User: A lone tryptophan sits near the end of the chaperone modulatory protein CbpM, on the mostly helical surface that a 78-residue minibinder is modelled to cover.

The target, CbpM: MSENLTANEIIDAVAALTAERLTTYIEIGIIMPIQGEAGPLFAPVDCARLQLICELEQSHELADEALEMVMSLVDQLHSARADLQALGAAVDAQPVAVREQVLAAWRARRGG

The starting binder: SSAAEFFLKLVEEEKEELKALVDYYEEKEKKLGGNDASAVILRDYYKDLYDFLDKIAEDLKKGEEKKAFERLKDFLKN

Computed backbone of the complex, before any changes:
Amino acid sequence: MSENLTANEIIDAVAALTAERLTTYIEIGIIMPIQGEAGPLFAPVDCARLQLICELEQSHELADEALEMVMSLVDQLHSARADLQALGAAVDAQPVAVREQVLAAWRARRGG
Amino acid sequence: SSAAEFFLKLVEEEKEELKALVDYYEEKEKKLGGNDASAVILRDYYKDLYDFLDKIAEDLKKGEEKKAFERLKDFLKN
């Protein structure tokens, strides 16, 4: 799956996914579609997330609030990782004196 | 419960990814003699995240799911 899917296409592609469930996931923010000219579009990563969510909901009877919290954690961890990688690259691009200052400040803030 | 089982599964998957990152930056730090600021910072941050998730996993394995979700609530609040 290398192209974005419409709502109807992703509902057909993901077992146990209904339009009602998809609407709920979008409303609570665990799926964020791209706005296309004829409606929302879903990336291949959304398809994988939806497959996991639907499979686990079928097996585990999750409350929407608990699902939102756990997926928010996952999203924050992945976002922080991406941002930290970019920040690390920016630090690596600095002169050694600047890099040493950054490291010293980091260690002082951690207490040691 | 089913929410606890789902939570634990995702926590263990994230811990595995974080462990790999910690190991990577630890090796890089050793090869560069501890002078690579980004390696030290990223290793420290990923280790802190690993330790946080490990506490959640311990709570869930002991059946203390309420405690685990409270820990998550506190994290997300910050």
């Amino acid at each position: 799956m290398s192209e974005n899917l419409t709502a109807n296409e992703i509902i057909d592609a993901v077992a146990a996914l209904t339009a009602e469930r998809l609407t709920t996931y979008i409303e609570i923010g665990i799926i964020m579609p791209i706005q296309g000219e004829a409606g929302p579009l879903f990336a291949p990563v959304d398809c994988a997330r939806l497959q996991l969510i639907c499979e686990l909901e079928q097996s585990h009877e999750l409350a929407d609030e608990a699902l939102e919290m756990v997926m928010s954690l996952v999203d924050q961890l992945h976002s922080a990782r991406a941002d930290l990688q970019a920040l690390g690259a920016a630090v690596d691009a600095q002169p050694v004196a600047v890099r040493e200052q950054v490291l010293a400040a980091w260690r002082a803030r951690r207490g040691g | 419960s089913s929410a606890a089982e789902f939570f634990l599964k995702l926590v263990e998957e994230e811990k595995e990814e974080l462990k790999a990152l910690v190991d990577y930056y630890e090796e890089k730090e050793k090869k560069l003699g501890g002078n690579d600021a980004s390696a030290v910072i990223l290793r420290d941050y990923y280790k802190d995240l690993y330790d946080f998730l490990d506490k959640i996993a311990e709570d869930l394995k002991k059946g203390e799911e309420k405690k685990a979700f409270e820990r998550l609530k506190d994290f997300l609040k910050n």

How should I read comparisons between its variants?

Advisor: Every structure and binding effect here comes from computation, not measurement. Each design is compared with the reference, meaning the best design so far, which is initially the starting binder.

User: Binder L76, in helix 3, touches target M69, S72 and Q76. If L76→A were the only difference from the reference, would binding remain the same?

Advisor: No, it is predicted to decrease. The binder cannot be placed confidently, so there are no new contacts to interpret. Alanine is probably too short to cover the same patch.

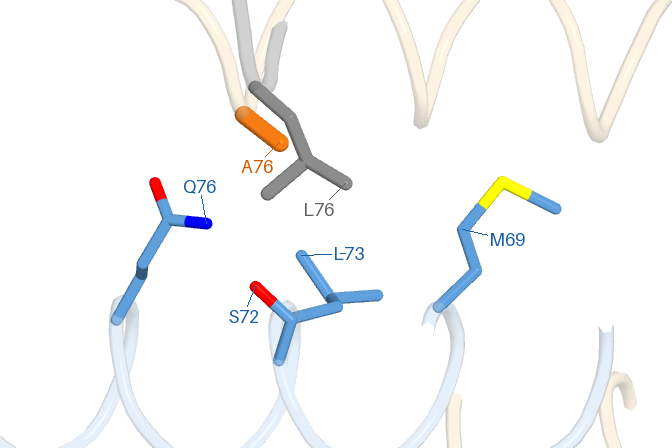
L76→A, with the old side chain gray, the new one orange, and target M69, S72, L73 and Q76 blue. Here and below, any dashes link polar atoms that lie close in one sampled model; only those that persist from model to model count as bonds in the text.

User: Next door, binder F75 rests against target L73. Would F75→L likely compromise the binder's hold?

Advisor: Yes, the predicted hold is weaker, and no reliable bound arrangement emerges. Leucine is still hydrophobic, so the ring's size or flat shape may matter.

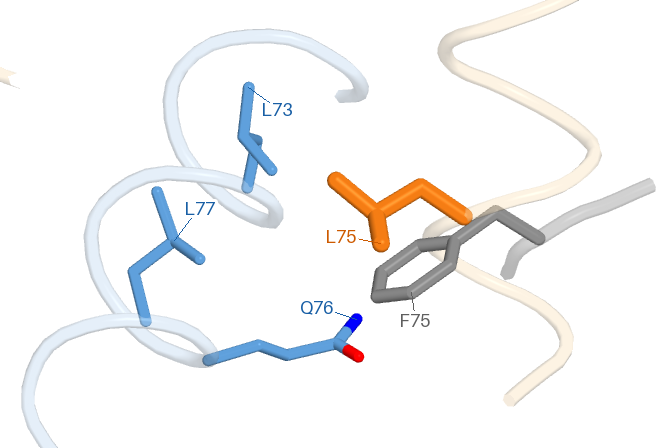
F75→L, with target L73, Q76 and L77.

User: True or false: F75→R, replacing that same ring beside target L73, changes binding very little.

Advisor: False; predicted binding deteriorates, and the binder's placement is again uncertain. A charge plausibly suits this nonpolar contact poorly, and both replacements suggest a preference for the ring. F75 stays.

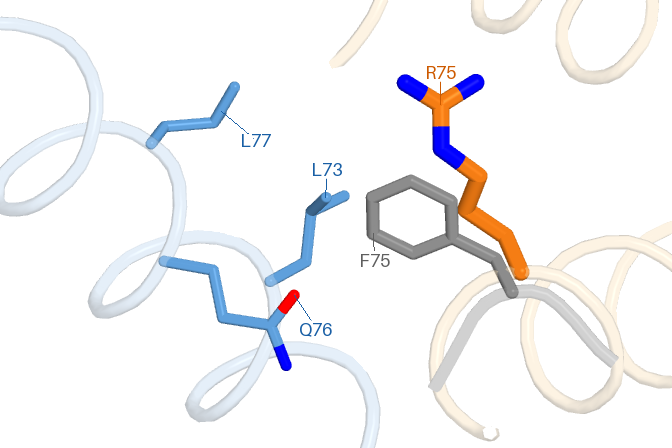
F75→R, with target L73, Q76 and L77.

User: Binder L18, in helix 1, has no consistent contact with the target. Is the L18→F variant predicted to be the better binder?

Advisor: Yes, predicted better, and it becomes the reference. F18 reaches target L77, probably because the larger side chain spans a gap that leucine leaves open. Elsewhere, binder S38 and Y45 gain contacts with target V91 and W106 respectively, while binder L42 loses target Q85 and binder L49 loses target L77.

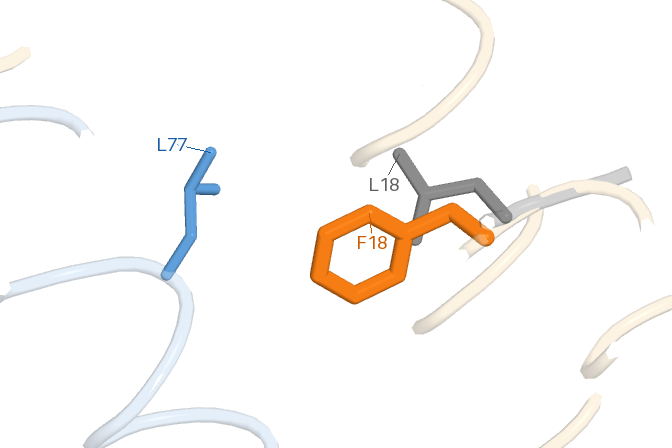
L18→F, with target L77.

User: Binder Y46, in helix 2, lies against target R81 and L84. With Y46→R as the only difference, would binding remain the same?

Advisor: No, it is expected to decrease, so Y46 stays. Arginine keeps the contact with target L84 but loses R81. A ring can lie comfortably along an arginine, whereas a second positive charge is likely unwelcome.

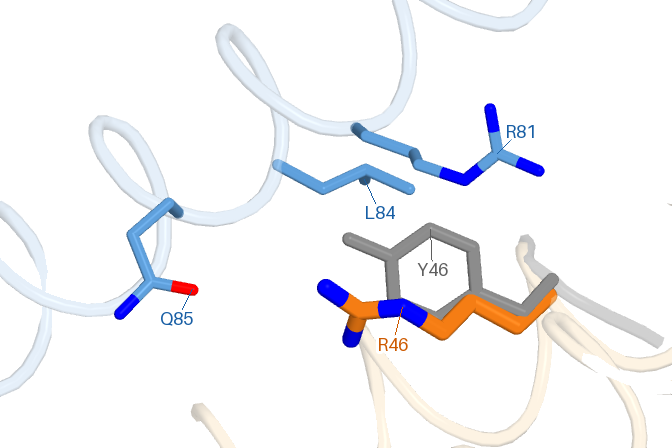
Y46→R, with target R81, L84 and Q85.

User: Binder F18 now touches target L77. Would F18→Y likely compromise the hold?

Advisor: Unlikely; the predicted hold stays about the same. Tyrosine touches target L77 and R81 and hydrogen-bonds to the L77 backbone, while binder K73 and L76 lose target M69 and Q76 respectively. The shared ring probably supplies most of the benefit. The reference keeps F18.

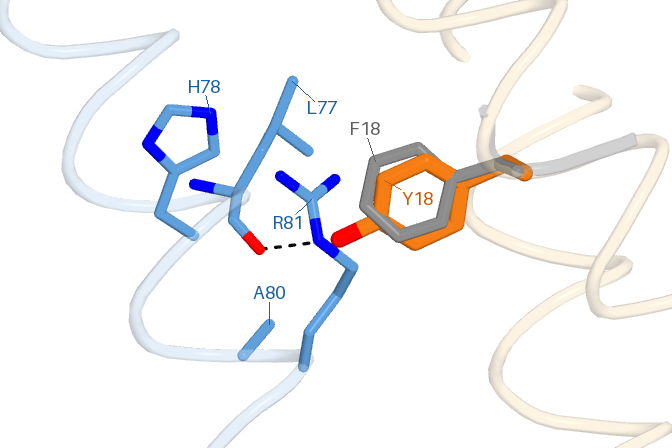
F18→Y, with target L77, H78, A80 and R81.

User: Binder L10, in helix 1, meets target V70 and V74. True or false: L10→I changes binding very little.

Advisor: False; computed binding improves, and I10 joins F18 in the reference. Isoleucine keeps target V70 and trades V74 for L52. It is the same size as leucine but branches closer to the backbone, a shape that may fit this hydrophobic patch better.

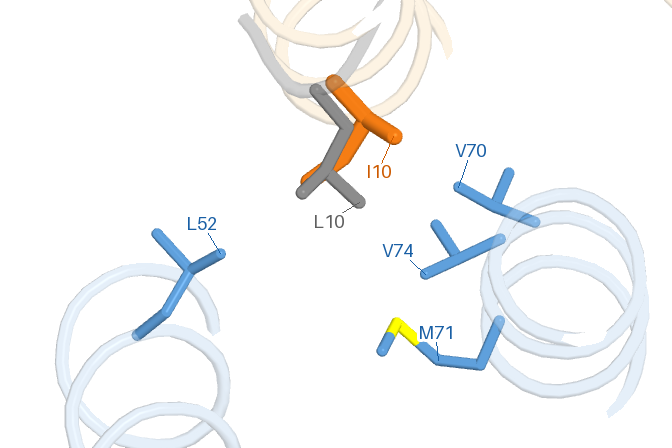
L10→I, with target L52, V70, M71 and V74.

User: Binder I41, in helix 2, sits against the target's tryptophan, W106. Is I41→Y predicted to give the better binder?

Advisor: No, predicted far worse, so I41 stays. Tyrosine touches target L84, L87 and G88 as well as W106. Binder E29 gains a salt bridge to target R107, and binder Y46 a hydrogen bond to target Q85, but binder S38 and L42 lose target V91 and G88 respectively. These contacts alone do not explain so large a drop. The bulky ring may crowd the helices or bury its hydroxyl without a partner.

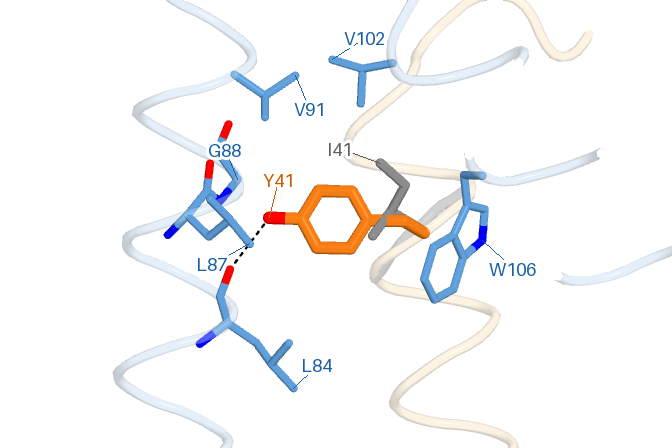
I41→Y, with target L84, L87, G88, V91, V102 and W106.

User: Binder E5, early in helix 1, only grazes target H60 in this reference. If E5→K were the sole change, would binding remain the same?

Advisor: Yes, it is predicted to stay about the same, and E5 is retained. Lysine finds no lasting partner on the target. Tolerating a charge reversal suggests that this position contributes little.

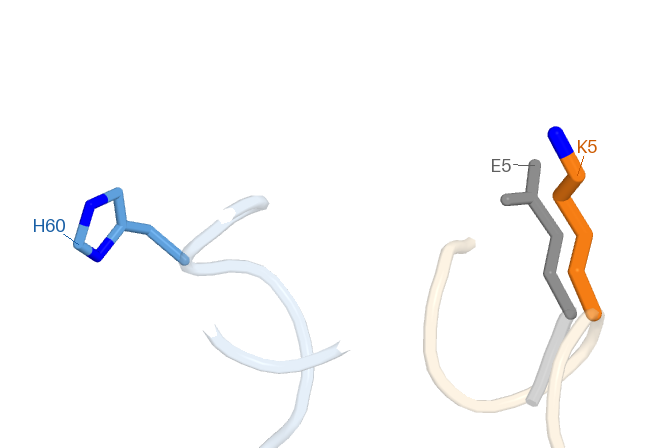
E5→K, with target H60.

User: Binder L49, in helix 2, just brushes target L77 and A80. Would L49→Y likely compromise the hold?

Advisor: Unlikely; the hold is predicted to tighten, and Y49 joins I10 and F18 in the reference. Tyrosine settles against target L77, A80 and L84, probably filling space left by the small alanine. The gain comes even though two salt bridges disappear, binder E17 to target R81 and binder D44 to target R110.

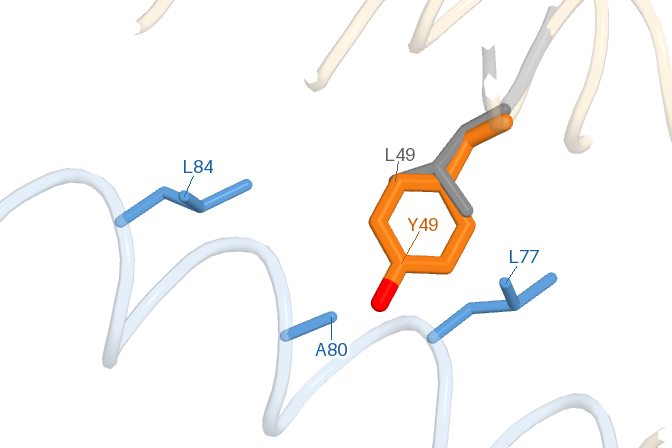
L49→Y, with target L77, A80 and L84.

User: Binder A3, near the start of helix 1, makes only glancing contact with target L62 and A66. True or false: A3→I changes binding very little.

Advisor: True, as predicted, so A3 stays. Isoleucine contacts target A66 and L67. Binder F6 trades target L62 for I53, and binder I10 and F69 pick up target V74 and V70 respectively. The contacts seem to rearrange without improving the overall fit.

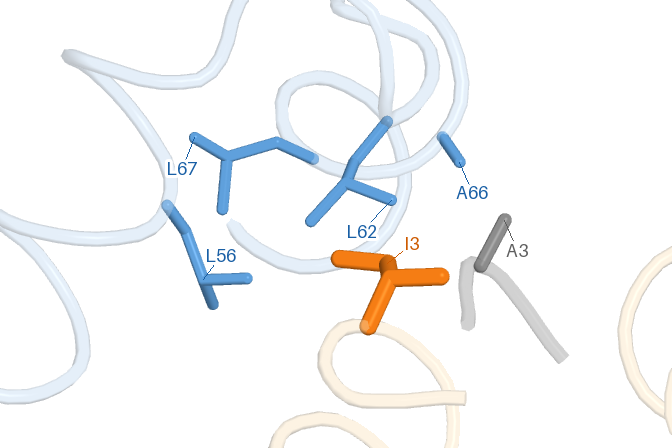
A3→I, with target L56, L62, A66 and L67.

User: In the current reference, binder E5 hydrogen-bonds to target H60. Is the E5→Q variant predicted to be the better binder?

Advisor: No, predicted comparable, and the reference stands. Glutamine keeps that hydrogen bond, which suggests that the negative charge is dispensable.

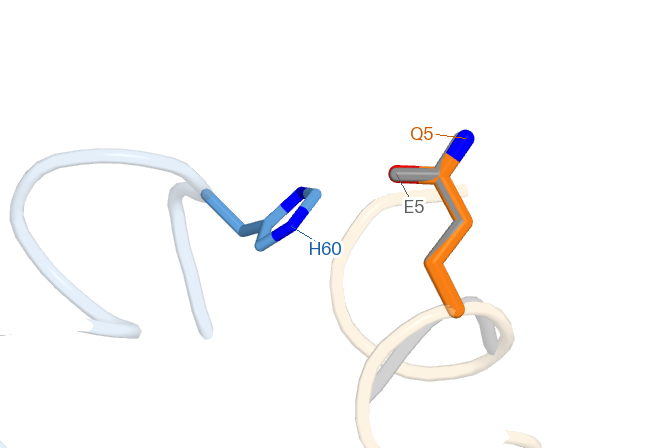
E5→Q, with target H60.

User: If E5→T instead replaced that partner of target H60, would binding remain the same?

Advisor: Yes, modelled binding is about the same, and E5 again stays. The shorter threonine makes no persistent target contact. Together with lysine and glutamine, this implies that the hydrogen bond itself is worth little.

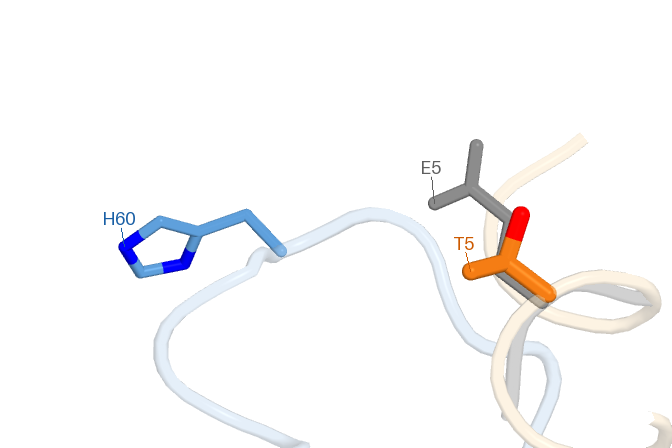
E5→T, with target H60.

User: Binder D44, in helix 2, both leans on target W106 and hydrogen-bonds to it. Would D44→I likely compromise the hold?

Advisor: Unlikely; the expected hold is much the same, so D44 remains. Isoleucine still touches target W106, whose hydrogen bond now goes to binder Y45, and binder K28 gains a salt bridge to target D92. These contacts may make up for what aspartate provides.

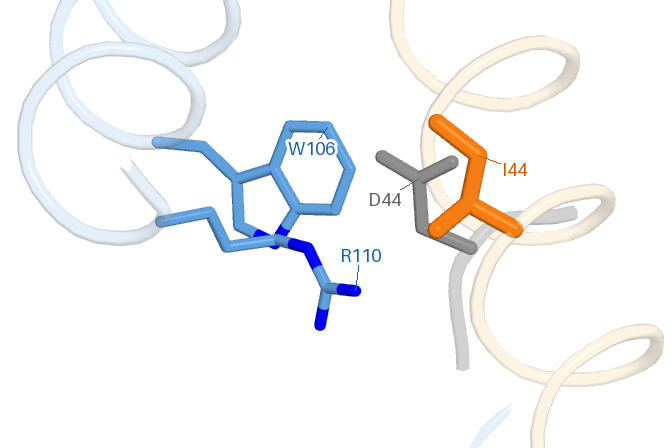
D44→I, with target W106 and R110.

User: Binder S38, early in helix 2, touches target G88 and V91 and hydrogen-bonds to D92. True or false: S38→T changes binding very little.

Advisor: True, according to the prediction, and S38 is kept. Threonine touches target G88 and D92, retains the D92 hydrogen bond and adds one to the G88 backbone, but loses V91. Binder D44 also regains its salt bridge to target R110. Either small hydroxyl side chain appears to serve.

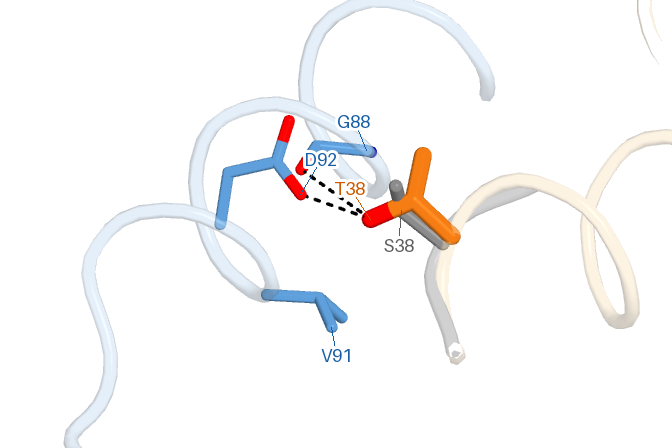
S38→T, with target G88, V91 and D92.

User: Binder Y49 covers target L77, A80 and L84. Is Y49→F predicted to make the better binder?

Advisor: No, predicted comparable, so Y49 stays. Phenylalanine keeps target L77 and A80 but loses L84. The advantage over leucine therefore probably comes from the ring, with little owed to the hydroxyl.

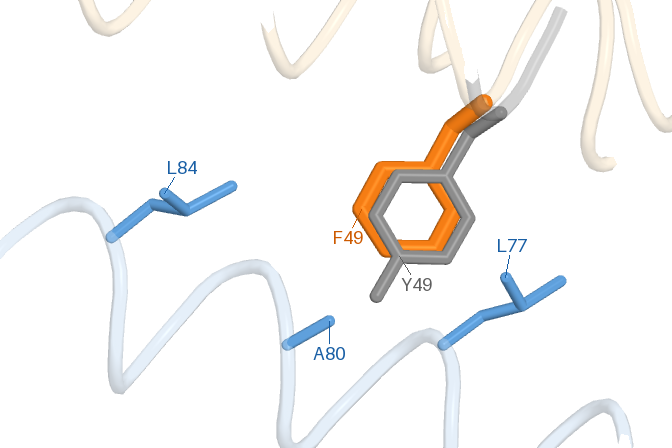
Y49→F, with target L77, A80 and L84.

User: Which design comes out best overall?

Advisor: The one carrying L10→I/L18→F/L49→Y. It is predicted to bind far better than the start, and its interface is modelled with confidence.

Its sequence: SSAAEFFLKIVEEEKEEFKALVDYYEEKEKKLGGNDASAVILRDYYKDYYDFLDKIAEDLKKGEEKKAFERLKDFLKN

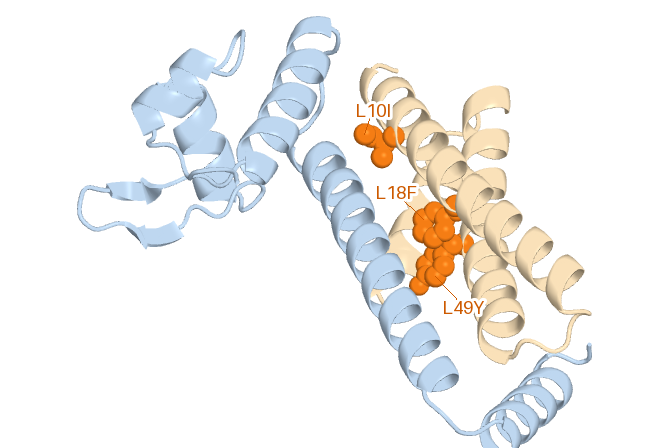
The whole final complex, with the target pale blue, the binder pale orange, and the side chains of L10→I/L18→F/L49→Y as orange spheres.

User: What does this target want from a binder?

Advisor: The predictions favor well-fitted hydrophobic cover along the target helix that carries V70, L73, L77 and L84. That means aromatic rings at binder positions 18 and 49, both reaching target L77, with phenylalanine and tyrosine serving about equally. At binder position 10, isoleucine is favored over leucine, meeting target L52 and V70.

They also favor keeping binder Y46 against target R81 and L84, binder F75 against target L73, binder L76 against target M69 and S72, and binder I41 against target W106. A small hydroxyl side chain at binder position 38 suits target D92, while binder positions 3, 5 and 44 accept the replacements tried without a clear gain.

The predictions disfavor tyrosine at binder position 41 most of all, followed by arginine at 46 or 75 and smaller side chains at 75 or 76. Extra hydrogen bonds and salt bridges do not reliably improve predicted binding here; the favored designs match the size and shape of each side chain to the nonpolar surface it faces.